# Side-chain changes in a minibinder for a Marinomonas lipocalin-like protein

The starting design is a 65-residue minibinder with three helices and a trailing loop. Its target is a lipocalin-like domain-containing protein from Marinomonas.

Target sequence: MNNNKIVALLLATGLSSAVYAESVVSGTWQLENPASAQGVIDDAIDGVVKEMNFFVRSIARSRLEDEATVCRQWTLTESAETFTFQCAQQSSWQVAVSTTSTNLKGEDGRDITAQYEATDTSCQATLTSERGERRHQWERQDERLVYRATIVSEKLPKPLQWTLVYEKVAP

Starting binder sequence: SRRERLRLTPDQLRTLRAMAEGYLREQRRAGRDTGLTVDELFELVAAEAREILVAPVFDLDEDQQ

A model of the two together, with the target as the first chain:
Amino acid sequence: MNNNKIVALLLATGLSSAVYAESVVSGTWQLENPASAQGVIDDAIDGVVKEMNFFVRSIARSRLEDEATVCRQWTLTESAETFTFQCAQQSSWQVAVSTTSTNLKGEDGRDITAQYEATDTSCQATLTSERGERRHQWERQDERLVYRATIVSEKLPKPLQWTLVYEKVAP
Amino acid sequence: SRRERLRLTPDQLRTLRAMAEGYLREQRRAGRDTGLTVDELFELVAAEAREILVAPVFDLDEDQQ
Repeated sequence: MNNNKIVALLLATGLSSAVYAESVVSGTWQLENPASAQGVIDDAIDGVVKEMNFFVRSIARSRLEDEATVCRQWTLTESAETFTFQCAQQSSWQVAVSTTSTNLKGEDGRDITAQYEATDTSCQATLTSERGERRHQWERQDERLVYRATIVSEKLPKPLQWTLVYEKVAP
Repeated sequence: SRRERLRLTPDQLRTLRAMAEGYLREQRRAGRDTGLTVDELFELVAAEAREILVAPVFDLDEDQQ
């Protein structure tokens, strides 16, 4: 347990660091148009597999459908040291906020390297394994969160990428 | 299990073989000699399909969180 809560009670002694209380993407975010979301992902998958050879398109589609699922709700939390992201009903991921990468374990025990990046309006978590890379990008646009997913693999002719829009559920 | 999901199913293998047969039939109708038998084309395509099956960035299922 940290005593930083006491230090965060800043008196008006000339310091203005209290302006940055939490990340601009922090909160719980509900998928805005759930009925159309699968179509968005399906169109992205179609765009990738149509560039693959005729024989393997059906198999590639099936694998990409397993990798690219609709997230109905994001919960994003940032502290001074960690950024945590969780799709509802799935396990949470926790990555260091620093430029130093975080070592994680995948479901099969494989090493995953995670790297966090942020701008004034967005956060990005890049998860890399020996098999490829998954990027999660969350950008605040007014009262909405624009989520972009990217999956990169040497077996794909181009990155699989899709965008979904979320609205804030809780303060 | 993971190994079963990373393997081509019997239906997938039948589909790939049928596609290889159809492709070679079309090449013969067009007067083109591919130099491949059905078995040879099937094995090439199945090998590529297996590589795609094992390429996922993260495993989806077997570990509990």

The binder's second and third helices gather around a target helix bearing F54, F55, V56 and I59. The trailing loop continues across the neighboring strands, reaching target I112, L127 and E107.

Every structure and binding outcome here is computed, and none comes from experiment. Each variant is compared with the reference, the best design up to that point.

## 1. Positions 19 and 60

The binder changes from M to Q at position 19 and L to R at position 60. M19 lies against target F54 and F55, while L60 only grazes target E107. The prediction for the pair: a worse binder.

Q19 keeps only the F55 contact. R60 meets target W93 and hydrogen-bonds to the backbone of target S92. A polar amide may suit the aromatic patch poorly, but the two effects cannot be separated. The starting design remains the reference.

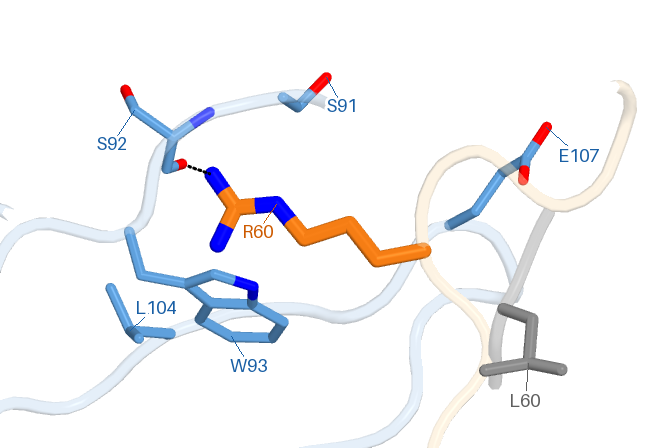
L to R at binder position 60 near target S92, W93 and E107, with the old binder overlaid on the new pose, the old side chain gray, the new one orange and target residues blue. These views use one predicted model apiece and draw its polar contacts as dashes; the discussion ignores those that don't recur across predictions.

## 2. Position 51

The change is E to D at position 51, where the third helix touches target K155. With this change, the binder is predicted to bind more strongly.

D51 keeps the contact and adds a salt bridge to K155. In this design, the shorter side chain may place its charge better. The variant becomes the reference.

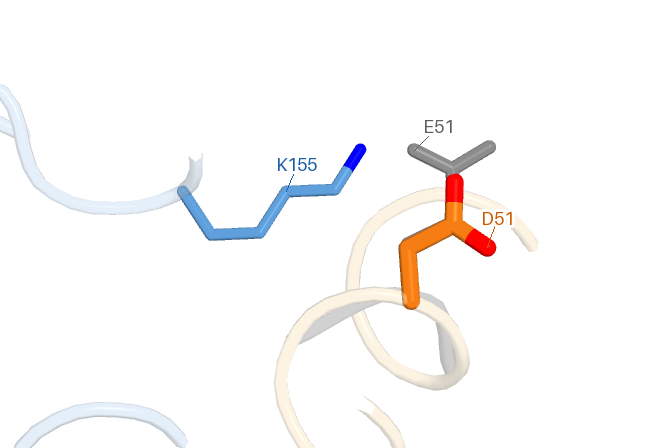
E to D at binder position 51, beside target K155.

## 3. Position 45

The change is V to E at position 45, a third-helix residue resting against target F55. Taken on its own, it appears to strongly disfavor predicted binding.

The complex cannot be modelled with confidence, so the new contacts are unknown. A charge beside an aromatic ring may be costly in this design, but there is no reliable structure to check. The change is dropped.

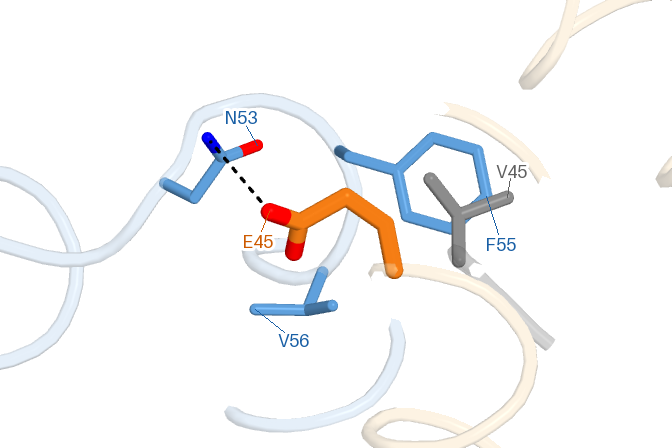
V to E at binder position 45, with target N53, F55 and V56.

## 4. Position 23

The change is Y to A at position 23, where the second helix also meets target F55. The variant is expected to bind less tightly than the reference.

A23 still touches F55, but a methyl group probably covers much less of it than a tyrosine ring does. Y23 stays.

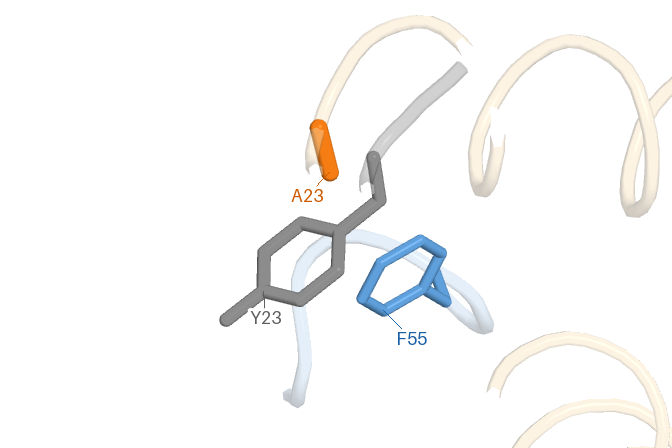
Y to A at binder position 23, beside target F55.

## 5. Positions 56 and 57

The trailing loop changes from P to F at position 56 and V to D at position 57. P56 only brushes target R63, E67 and R131, while V57 contacts target E133, R134 and I151. The computed result: a better binder.

F56 settles among target R63, L64, E67, I151, S153 and L156. D57 hydrogen-bonds to the backbone of target R110, although it lies near the like charge of target E107. Elsewhere, binder R2 forms a salt bridge with target E67 and binder L6 reaches target R63, while binder E48 loses its hydrogen bond to target N53.

Filling a partly hydrophobic pocket is a plausible source of the gain, though this variant isolates neither change. Both enter the reference.

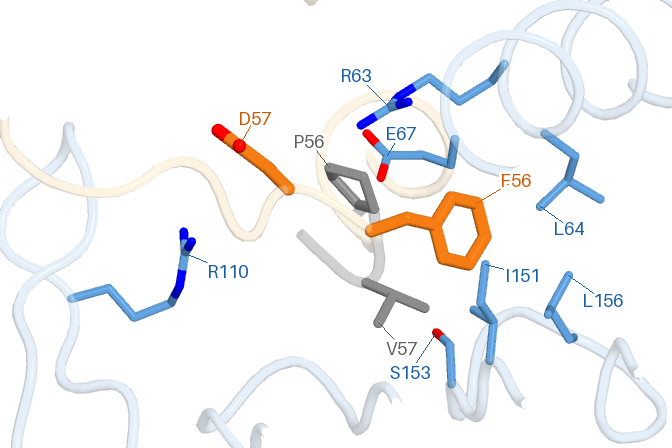
P to F at binder position 56 and V to D at position 57, with target R63, L64, E67, R110, I151, S153 and L156.

## 6. Position 60

The change is L to K at position 60, which in the current reference lies against target W93 and L104. So altered, the binder is predicted to bind about as strongly.

K60 keeps W93, loses L104 and hydrogen-bonds to the backbone of target S92. The polar contact may offset the lost hydrophobic one. The reference keeps L60.

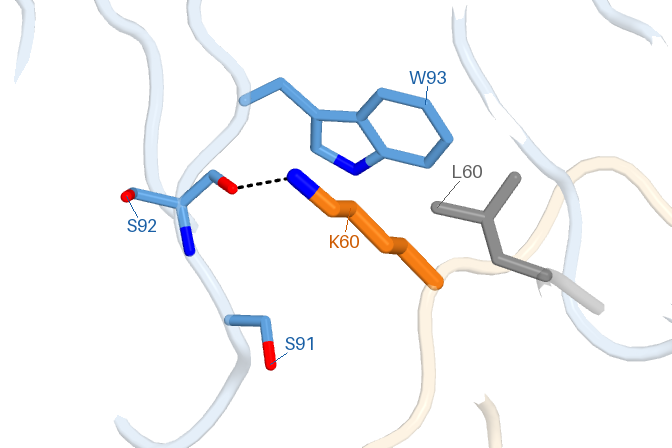
L to K at binder position 60 near target S91, S92 and W93, with the old binder overlaid on the new pose.

## 7. Positions 4 and 60

Here E to D at position 4 accompanies L to K at position 60. E4, in the first helix, has no lasting target contact, and L60 touches target W93 and L104. Together, the changes appear neutral for predicted binding.

D4 also stays clear of the target. K60 touches target S91 and W93 and again bonds to the S92 backbone, suggesting the same even trade. Neither change is kept.

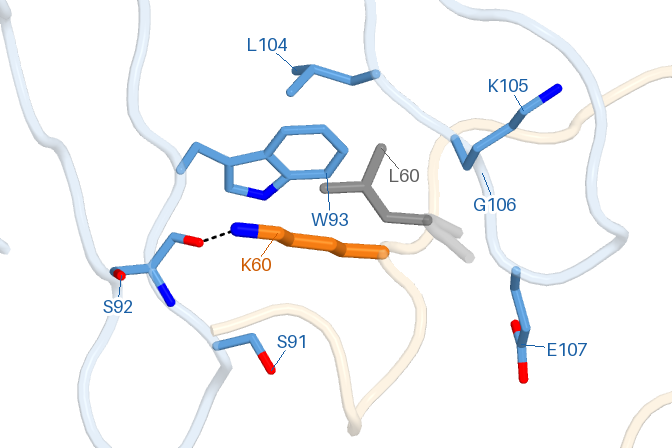
L to K at binder position 60, with target S91, S92, W93 and L104 through E107.

## 8. Position 53

The change is L to Y at position 53. This third-helix leucine contacts target I59 and R63, and its backbone hydrogen-bonds to R63. The variant is expected to bind less tightly than the reference.

Y53 preserves all of these interactions, so its own contacts do not explain the decline. Binder L6 loses target R63, but that also happens in neutral variants. L53 stays.

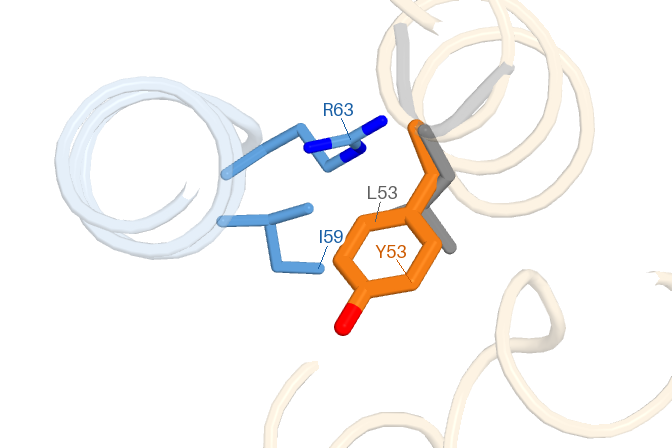
L to Y at binder position 53, beside target I59 and R63.

## 9. Positions 41 and 58

The binder changes from L to H at position 41 and F to Y at position 58. L41 touches target F55, and F58 lies against target I112, L127, T128, S129, E133 and R134. The modelled outcome: a worse binder.

H41 still meets F55. Y58 gains hydrogen bonds to target S129 and the backbone of G132 and E133, but loses T128 and R134. Both changes add polarity at hydrophobic contacts, and the new bonds may not repay the cost of shedding water. Either could be responsible, and neither is kept.

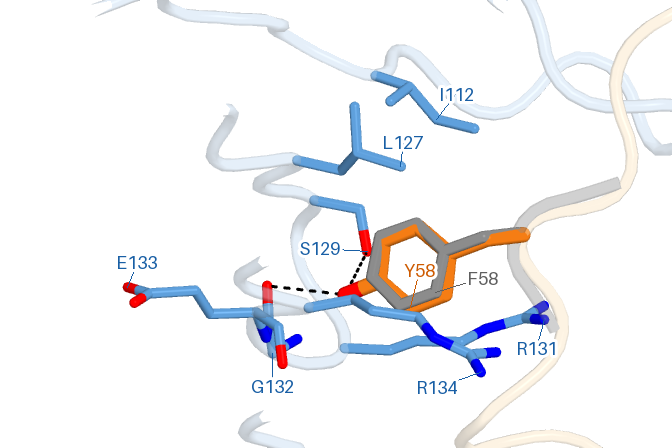
F to Y at binder position 58, with target I112, L127, S129 and R131 through R134.

## 10. Position 51

The change is D to E at position 51, restoring the original residue where D51 forms a salt bridge with target K155. With it, the binder is predicted to bind about as strongly.

This time E51 forms the salt bridge too. The charge pairing therefore seems to matter more than side-chain length, and aspartate's earlier advantage may depend on the surrounding design. D51 stays.

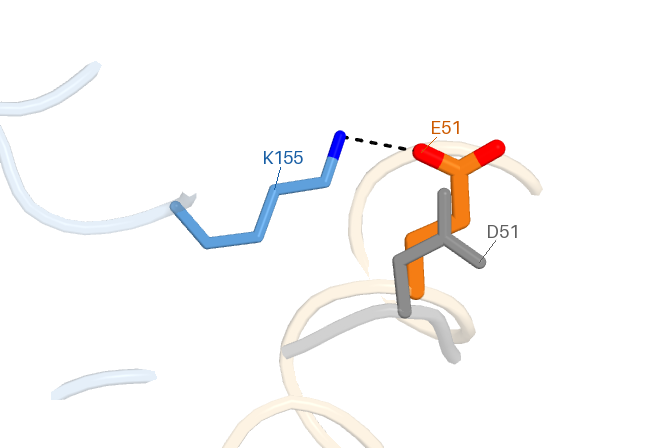
D to E at binder position 51, beside target K155.

## 11. Position 56

The change is F to E at position 56, whose ring sits among target R63, L64, E67, I151, S153 and L156. Taken on its own, it appears to weigh heavily against predicted binding.

E56 gives up those contacts for a salt bridge with target R110, and the binder's pose shifts. A carboxylate is probably ill suited to a pocket with hydrophobic walls and an acidic residue of its own. The reference keeps F56.

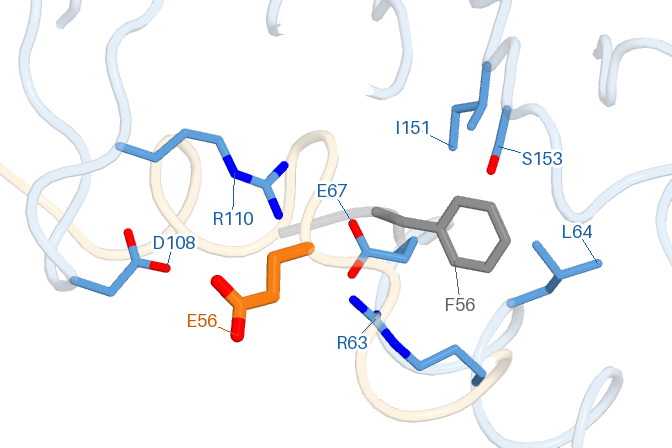
F to E at binder position 56, with target R63, L64, E67, D108, R110, I151 and S153.

## 12. Position 52

The change is I to W at position 52, where the third helix fits against target M52, V56 and A60. The variant is expected to bind less tightly than the reference.

W52 keeps these partners, reaches target R63 and K155, and hydrogen-bonds to the K155 backbone. However, the pose shifts, and binder L41 loses target F55. The large ring probably makes room for itself at the expense of the fit elsewhere. I52 stays.

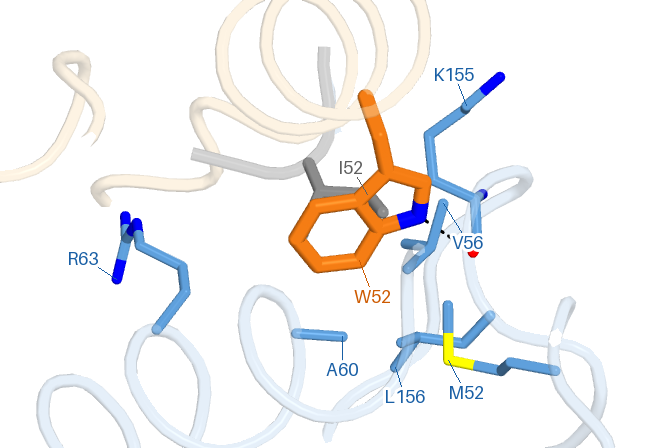
I to W at binder position 52, with target M52, V56, A60, R63, K155 and L156.

## 13. Position 4

The change is E to D at position 4, which has no persistent partner on the target. The prediction: essentially no change in binding.

D4 finds no partner either, which probably explains why shortening the side chain matters so little. The reference stands.

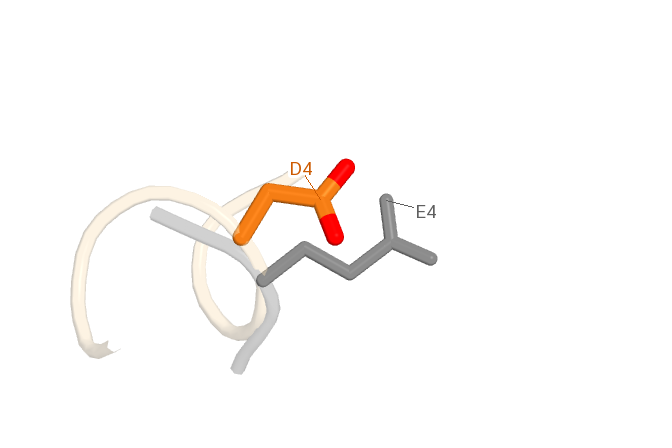
E to D at binder position 4, with no target residue near enough to draw.

## 14. Positions 56 and 59

The loop changes from F to H at position 56 and D to S at position 59. F56 fills the pocket by target L64 and I151. D59 shares a backbone hydrogen bond with target E107, despite their like charges. With both changes, the binder is predicted to bind less strongly.

S59 keeps the backbone bond without the charge. H56 retains target I151, S153 and L156 and hydrogen-bonds to S153, but loses R63, L64 and E67. The smaller, more polar ring is the likelier cause, though it is not tested alone. Both changes are dropped.

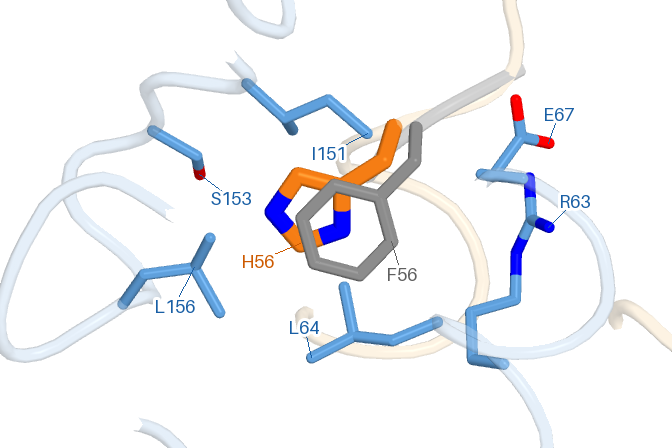
F to H at binder position 56, with target R63, L64, E67, I151, S153 and L156.

## 15. Positions 19 and 53

The binder changes from M to V at position 19 and L to Q at position 53. M19 touches target F54 and F55, and L53 touches target I59 and R63. Together, the changes appear to sharply disfavor predicted binding.

V19 keeps both partners. Q53 retains I59 and the backbone hydrogen bond but no longer lies against R63. Binder I52 also loses target M52, and binder F56 loses target I151. The hydrophobic interface may loosen as a whole, with each change's share unknown. Neither is kept.

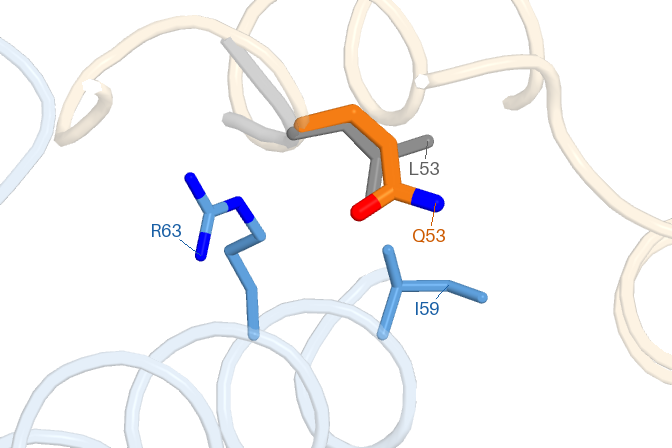
L to Q at binder position 53, beside target I59 and R63.

## 16. Positions 45 and 60

Here V to E at position 45 accompanies L to K at position 60. V45 rests against target F55, and L60 against target W93 and L104. The variant is expected to bind about as tightly as the reference.

E45 keeps F55 and hydrogen-bonds to target N53, while K60 only skims target S91 and E107. The contrast with variant 3 shows that the effect of E45 depends on context. The remodelled loop may hold the binder well enough to accommodate it, although K60 also differs. The reference stands.

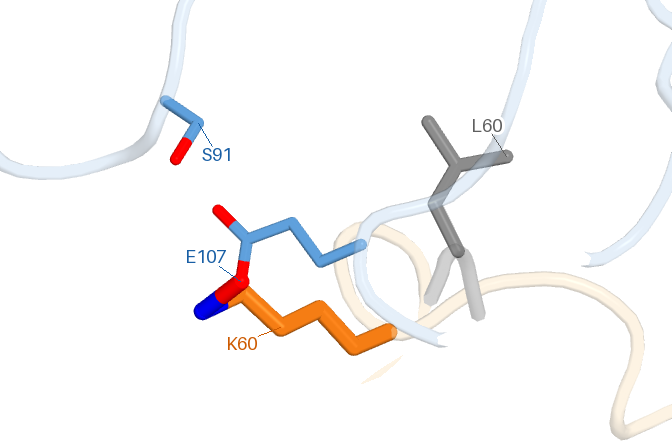
L to K at binder position 60 near target S91 and E107, with the old binder overlaid on the new pose.

## 17. Positions 44 and 60

The binder changes from L to R at position 44 and L to K at position 60. L44, in the third helix, makes no consistent target contact, while L60 touches target W93 and L104. The computed result: no appreciable change in binding.

R44 stays off the interface, and K60 again meets target W93 and the S92 backbone. Both positions seem to tolerate a positive charge. Neither change is carried forward.

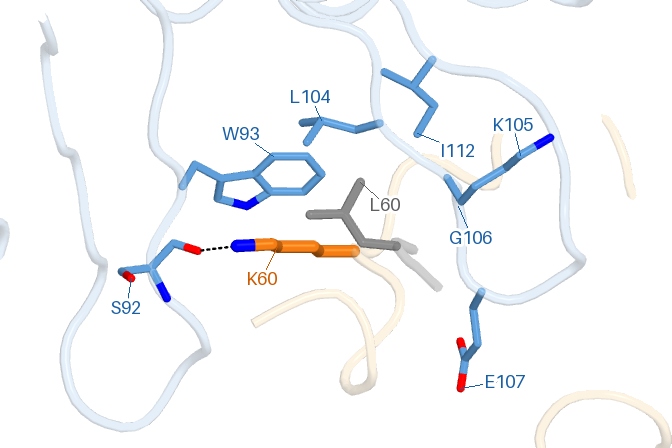
L to K at binder position 60, with target S92, W93, L104 through E107 and I112.

## 18. Positions 59 and 64

The loop changes from D to S at position 59 and Q to E at position 64. D59 bonds backbone to backbone with target E107. Q64 touches target L104 and K105 and hydrogen-bonds to the K105 backbone. With these changes, the binder is predicted to bind about as strongly.

S59 preserves the backbone bond, while E64 makes only glancing contact with K105. Relief of charge repulsion may balance the lost contacts, or both effects may be small. The reference stands.

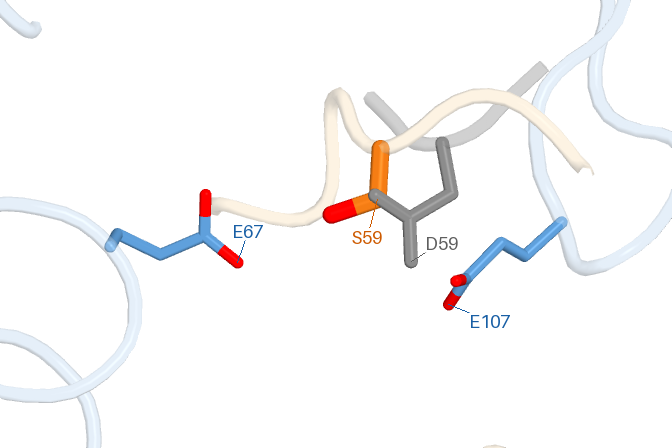
D to S at binder position 59, with target E67 and E107.

## What the predictions favor

The best design is variant 5, which carries E to D at position 51, P to F at position 56 and V to D at position 57. Its interface is modelled with confidence, and it is predicted to bind far better than the starting design.

Final binder sequence: SRRERLRLTPDQLRTLRAMAEGYLREQRRAGRDTGLTVDELFELVAAEARDILVAFDFDLDEDQQ

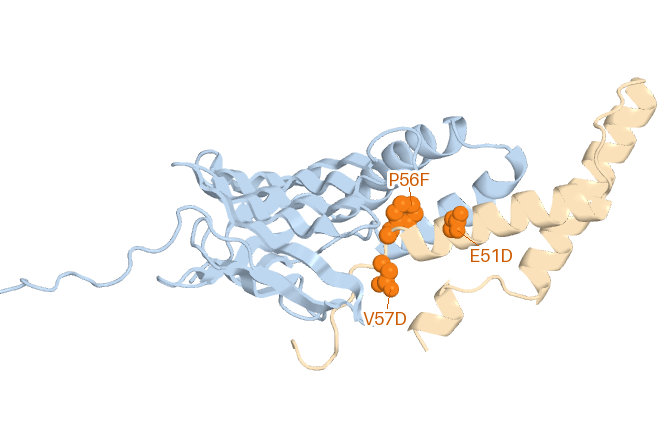
The whole final complex, with the target pale blue, the binder pale orange and the side chains that differ from the start shown as orange spheres.

The predictions favor hydrophobic cover for the target helix. Binder M19, Y23, L41 and V45 surround target F55, with Y23 preferred over alanine. Binder I52 and L53 cover the stretch from target M52 to R63, where these aliphatic side chains fare better than large aromatic ones.

In the loop, the predictions favor phenylalanine at binder position 56, in the pocket by target L64, I151 and L156. The best design also keeps F58 against target I112 and L127, and D57 bonded to the target R110 backbone, though neither is tested alone. At binder position 51, either acidic residue can pair with target K155. Binder positions 4, 44, 59, 60 and 64 appear more tolerant.

The changes to avoid are a negative charge at binder position 56, extra bulk at 52 or 53, and loss of the ring at 23, while glutamate at 45 is a context-dependent risk. In these models, a new hydrogen bond or salt bridge seldom makes up for disturbing a well-fitted hydrophobic side chain.